Student: The target is a putative zinc ribbon domain-containing protein, and the starting design is a nanobody.

Target: MEEKYCQSCAMPMGDTDEMYGSNLDGTKNEDYCKYCYMEGTFTSDISMEKMIEVCVPHMVSANSAMNEDEARKMMKEFFPTLKRWKIG

Starting design: EVQLVESGGGLVQPGRSLTLSCAASGFTIGNVLMGWYRQAPGKQRELVAAIRLSLEKYADSVKGRFTISRDNAKNSIYLQMNSLRPEDTALYYCAAGRSYWTDKYDYWGQGTQVTVSS

This is the structural model for those sequences.
Amino acid sequence: MEEKYCQSCAMPMGDTDEMYGSNLDGTKNEDYCKYCYMEGTFTSDISMEKMIEVCVPHMVSANSAMNEDEARKMMKEFFPTLKRWKIG
Amino acid sequence: EVQLVESGGGLVQPGRSLTLSCAASGFTIGNVLMGWYRQAPGKQRELVAAIRLSLEKYADSVKGRFTISRDNAKNSIYLQMNSLRPEDTALYYCAAGRSYWTDKYDYWGQGTQVTVSS
């Protein structure tokens, strides 16, 4: 099965509930990780472009044959499909 | 159950072309890492081509001759092999990751034989 991704930072959520964020009522948020979303609100009010730049070095370090330009290109393609960043 | 099924291999003369297909079942390929690997007798398995999102990568030995593509409607990837050479002879494997995030492959097909000989 495909991994689930945080709909804000695009990081994999993993196989357990430990990485998931929380709704205002304390229940698990199905869309966002705990670093991006806590108690019903985003933990940081940054732009999509800034979030991509934060994530680029992490993607590069997770891959043996990828540079920052390739990572940035893929993230610019993927992030607009995520719920936090969608237009509409 | 995840399955990757390759087809399209065969015996061809040098200079000719083949198209390999890999049909995925048990998951939707979407934008995840997909790749073609090959292994010749007595050699290590090597990457031929990979695709994730719109990023394509190729081994130097096949650049300009081979093209990887993805058809999400058919849940399949393809390898177009042009200007085939005897050194392209190998068992060709389809491989898939769980995501676009890393270059880790989690699933492998059984392979399809390509033999390039006079």

How does the nanobody sit?

Tutor: Its CDR2 loop lies against target E70, M74, E77 and F78. In CDR3, Y100 and W101 reach a methionine-rich patch around target M59, while D103 meets the target loop at N63 and S64. Numbering is sequential along each chain, without an antibody scheme. All structures and binding outcomes here are computed predictions, not measurements.

Student: What does the binder edit R52Q mean for binding?

Tutor: Greatly reduced binding is predicted. In the parent sequence, meaning the best design so far, R52 of CDR2 hydrogen-bonds to target N63 and rests against M74. Glutamine is shorter and uncharged, and the mutant cannot be placed reliably.

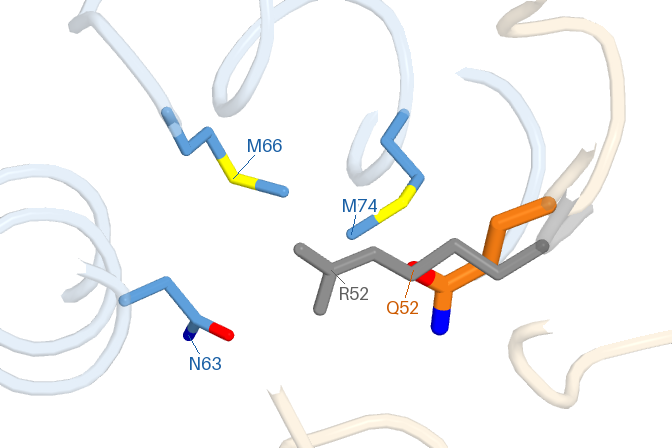
R52Q near target N63, M66 and M74, with the old side chain gray, the new one orange and target residues blue. In every panel, a dashed line is a polar contact in that particular model; some don't hold up in repeat predictions, and the text doesn't count them.

Student: With V32P, would the binder hold on more firmly?

Tutor: No, far less firmly, by prediction. V32 in CDR1 has no stable target contact, yet the mutant's placement becomes uncertain. Proline restricts the backbone, so it may distort the loop.

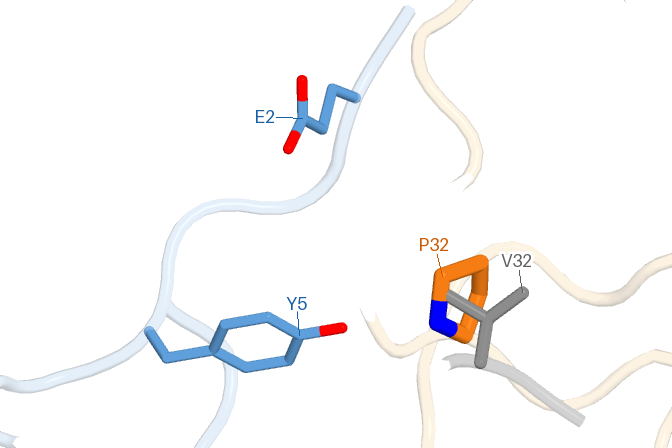
V32P with target E2 and Y5.

Student: How does R52S fare against the parent sequence?

Tutor: It is predicted to fare far worse, with no dependable binding arrangement. Serine is probably too short to reach target N63 or cover M74 as arginine does.

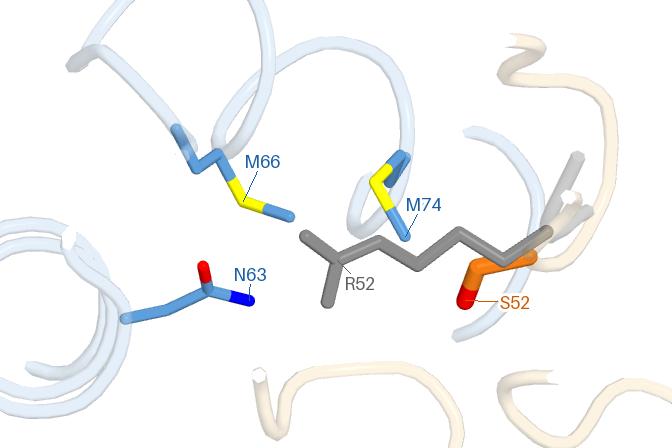
R52S with target N63, M66 and M74.

Student: Is S54H likely to hurt the interaction?

Tutor: Yes, it is expected to hurt. S54 in CDR2 hydrogen-bonds to target E77 through both backbone and side chain, whereas histidine merely leans against it. CDR3 also loses contacts with target D15 and Y5. A small hydroxyl seems to suit this carboxylate better than a ring.

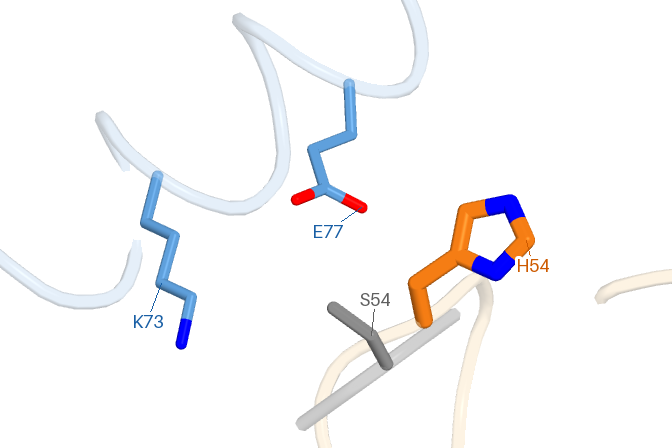
S54H with target K73 and E77.

Student: Is the D103K mutant going to bind worse?

Tutor: Yes, far worse in the prediction. Binder D103 hydrogen-bonds to target N63 and S64, but with lysine no convincing complex emerges. A long, positive side chain may fit poorly where a short hydrogen-bond acceptor sits.

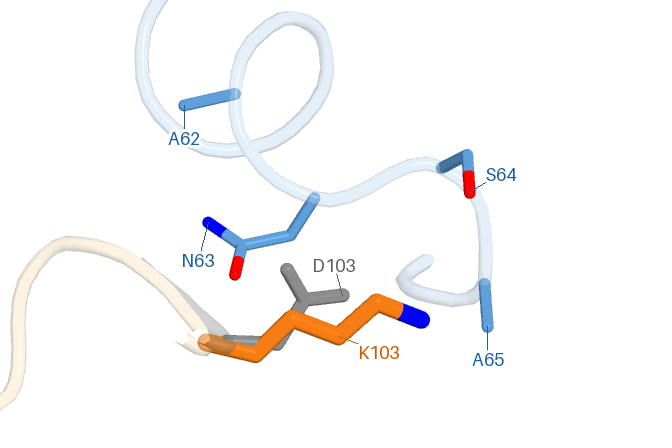
D103K with target A62, N63, S64 and A65.

Student: Sum up the effect of R52Y.

Tutor: Sharply reduced predicted binding, without a trustworthy pose. A rigid ring apparently cannot replace arginine's flexible reach to target N63 and M74, so size alone seems insufficient.

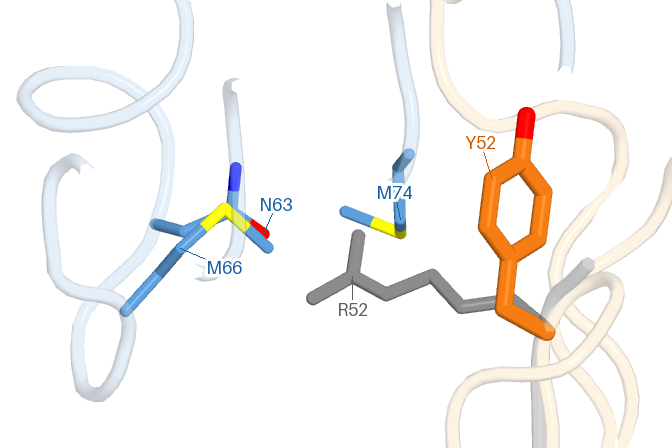
R52Y laid onto the parent's pose, with target N63, M66 and M74.

Student: Would D103N give a firmer hold?

Tutor: No, the modelled hold is less firm. Asparagine keeps the backbone hydrogen bond to target N63 but loses the bonds to S64, and binder R98 loses its salt bridge to target D15. Since the shape is similar, aspartate's charge may matter.

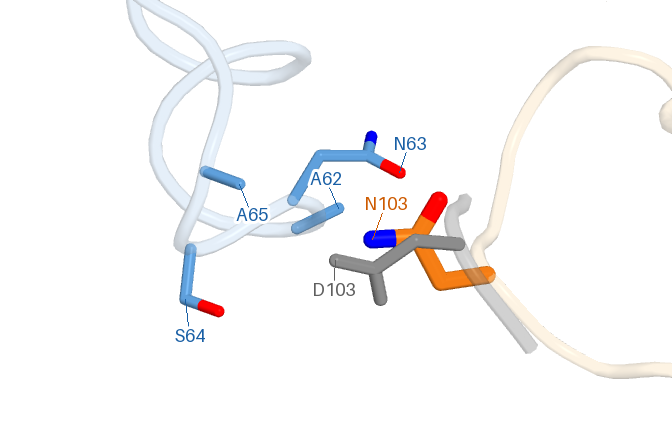
D103N with target A62, N63, S64 and A65.

Student: How does Y100F compare with the parent sequence?

Tutor: It fares better in the prediction and is carried forward. Binder Y100 touches target Y5, M59 and F78, with a backbone hydrogen bond to Y5. Phenylalanine leaves Y5 and nestles among target A10, M59, M74, M75, F78 and F79. Shedding the hydroxyl plausibly lets the ring settle into this greasy pocket. Binder N31 also gains contacts with target Y5 and F78.

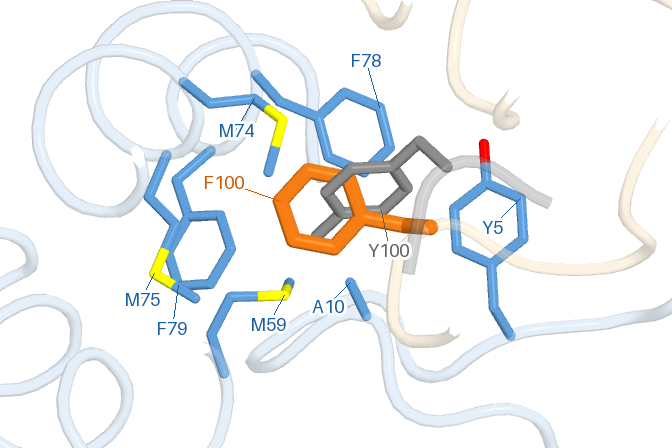
Y100F with target Y5, A10, M59, M74, M75, F78 and F79.

Student: Is W101Y likely to harm the interaction?

Tutor: No, it is predicted to help, and it joins Y100F in the parent sequence. Binder W101 hydrogen-bonds to the backbone of target C9 and A10. Tyrosine keeps the C9 bond and the packing against A10, M11, M59 and M75, but gives up the A10 bond and contact with C55 and H58. The smaller ring may fit more easily, though the contacts alone do not explain the gain.

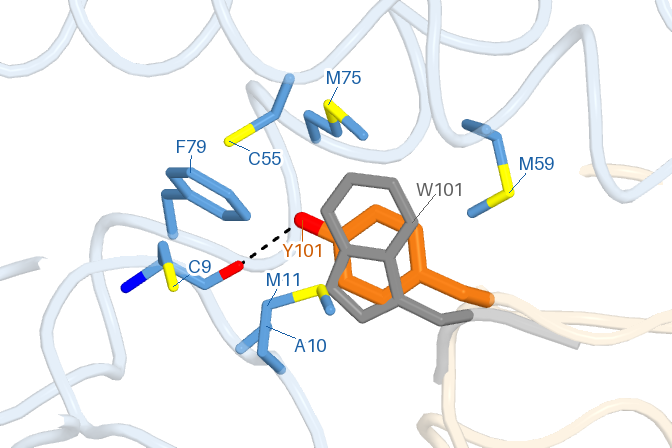
W101Y with target C9, A10, M11, C55, M59 and M75.

Student: Does the G26N mutant bind worse?

Tutor: No, about equally, as computed, so the parent sequence stays. G26 in CDR1 only grazes target E2, and asparagine just brushes M1 and E2.

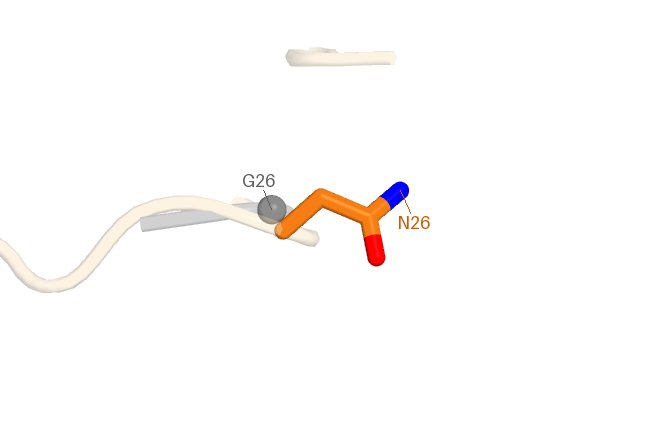
G26N, with no target residue close enough to be drawn.

Student: What is the consequence of F100W?

Tutor: Much weaker predicted binding. Tryptophan retains phenylalanine's contacts with target M59, M75 and F78 and adds Y5, A10 and M74. However, binder N31 loses its hydrogen bond to target Y5, and binder R98 its salt bridge to target E3. The larger ring may displace its neighbours, outweighing the extra packing.

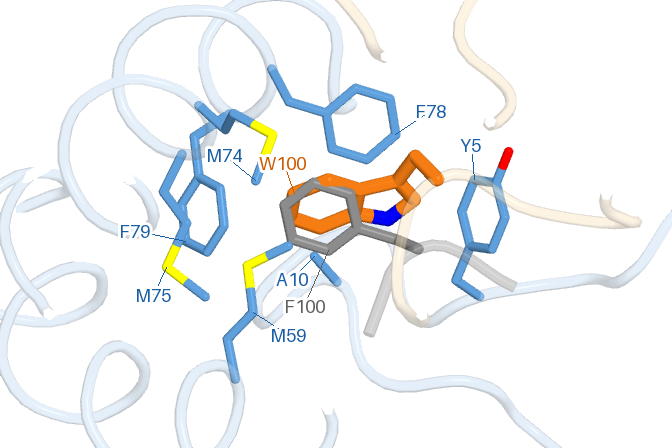
F100W with target Y5, A10, M59, M74, M75 and F78.

Student: Would the binder grip more firmly with K57I?

Tutor: No, a looser grip is expected. K57 in CDR2 forms a salt bridge with target E70 and a hydrogen bond to the backbone of A65. Isoleucine's hydrocarbon side chain can supply neither, and it finds no lasting contact.

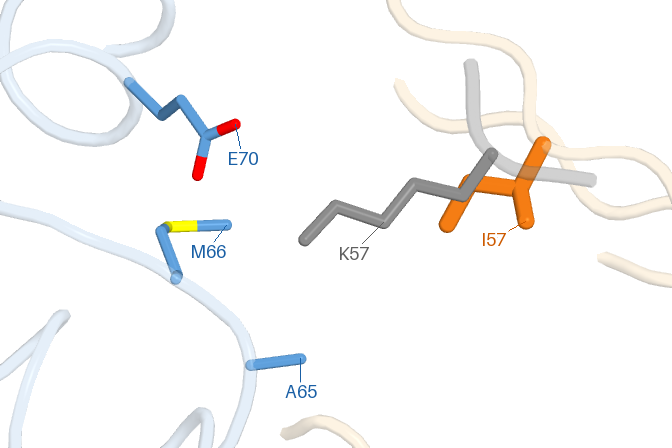
K57I with target A65, M66 and E70.

Student: How does the Y101F mutant fare?

Tutor: Far worse than the parent sequence, by prediction. The ring still lies against target A10, M11, M59 and M75, but the hydrogen bond to the C9 backbone disappears with the hydroxyl. Tryptophan also makes that bond, which suggests that binder position 101 needs a donor on its ring.

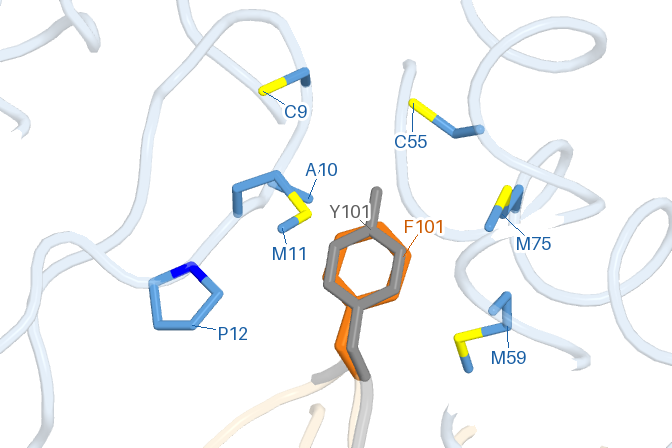
Y101F with target C9, A10, M11, C55, M59 and M75.

Student: Would R52N hurt the interaction?

Tutor: Yes, it is predicted to hurt badly. Asparagine still touches target M74 but loses the hydrogen bond to N63. The bonds from binder Y101 to target C9 and binder N31 to target Y5 go too, so arginine may help position the whole binding face.

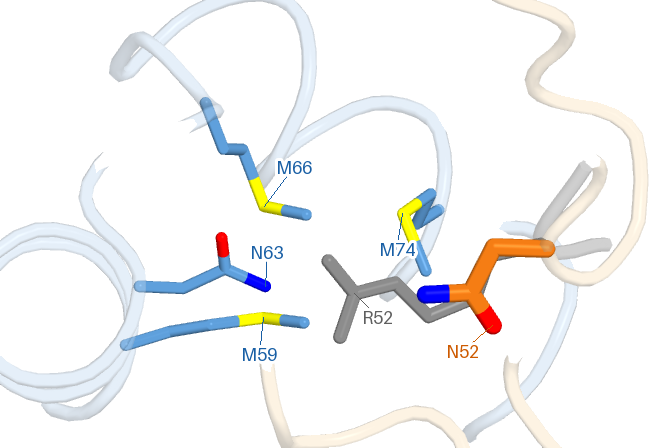
R52N with target M59, N63, M66 and M74.

Student: Is T102H going to make binding worse?

Tutor: Yes, modelled binding is worse. T102 in CDR3 only skims target N63, and histidine has similarly faint contact with A62 and N63. Other binder residues even gain contacts, so the decline has no clear explanation.

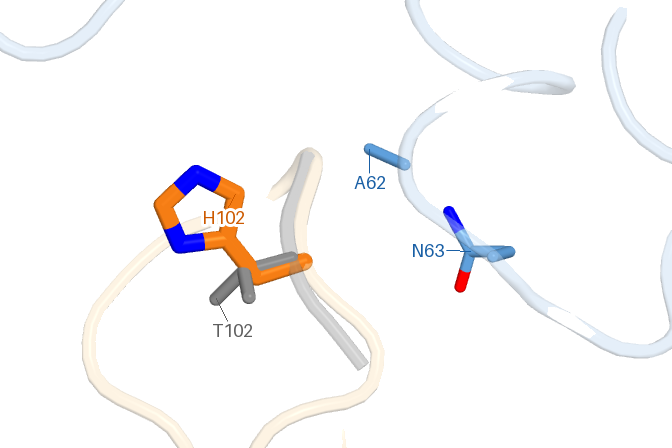
T102H with target A62 and N63.

Student: Summarise what D103V does to binding.

Tutor: It greatly reduces predicted binding. In the current parent sequence, D103 simply rests against target N63. Valine touches both A62 and N63, but binder R52 and Y101 lose their hydrogen bonds to N63. A branched, nonpolar side chain may upset this polar cluster.

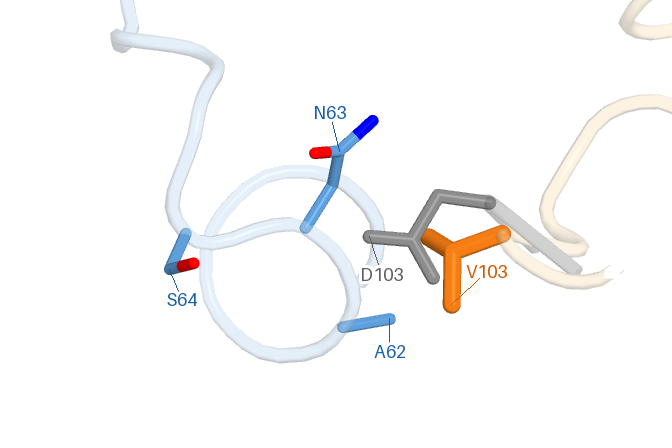
D103V with target A62, N63 and S64.

Student: Would N31V make the hold firmer?

Tutor: No, it is predicted to be about as firm, and the edit is not kept. Valine preserves this CDR1 position's contact with target F78 but drops the hydrogen bond to Y5, suggesting that this bond alone contributes little.

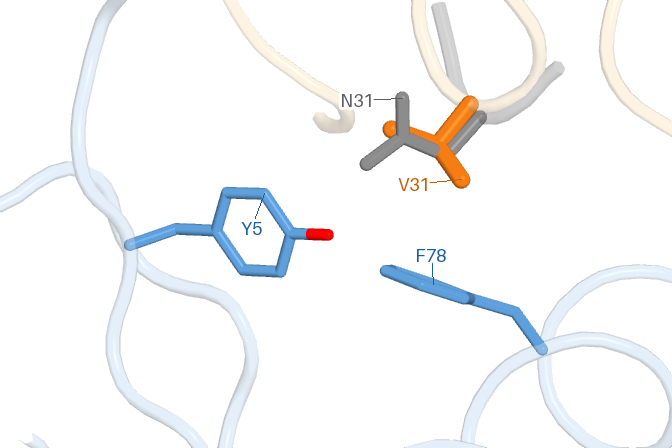
N31V with target Y5 and F78.

Student: Which design is best overall?

Tutor: The one carrying Y100F and W101Y. Its predicted binding is far better than the starting design's, and its interface is modelled with confidence.

Final design: EVQLVESGGGLVQPGRSLTLSCAASGFTIGNVLMGWYRQAPGKQRELVAAIRLSLEKYADSVKGRFTISRDNAKNSIYLQMNSLRPEDTALYYCAAGRSFYTDKYDYWGQGTQVTVSS

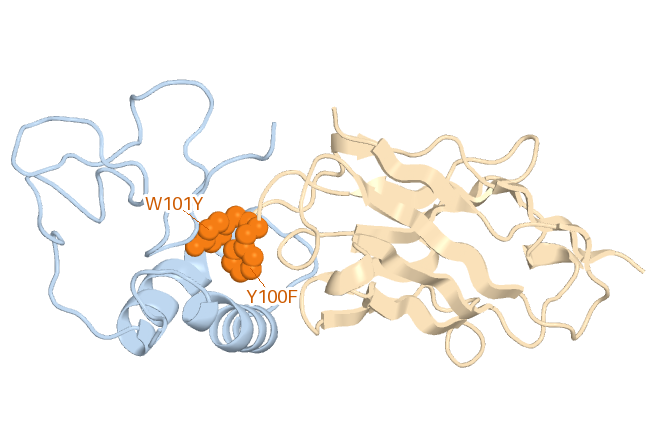
The whole final complex, with the target pale blue, the binder pale orange and the Y100F and W101Y side chains as orange spheres.

Student: What does this target want from a binder?

Tutor: The predictions favor neighbouring CDR3 rings with different jobs: phenylalanine at 100 for the hydrophobic pocket of target M59, M75 and F78, and tyrosine at 101 to pack while hydrogen-bonding to the target C9 backbone. Around target N63, they favor a long arginine at binder position 52 and a short, acidic aspartate at 103. Binder S54 supplies a small hydroxyl for target E77, and binder K57 a positive charge for target E70.

Binder positions 26 and 31 tolerate the edits tried, without benefit. The predictions argue against a hydroxyl or a larger ring at 100, a ring without a donor at 101, proline at 32, histidine at 54 or 102, and giving up the charged side chains at 52, 57 and 103.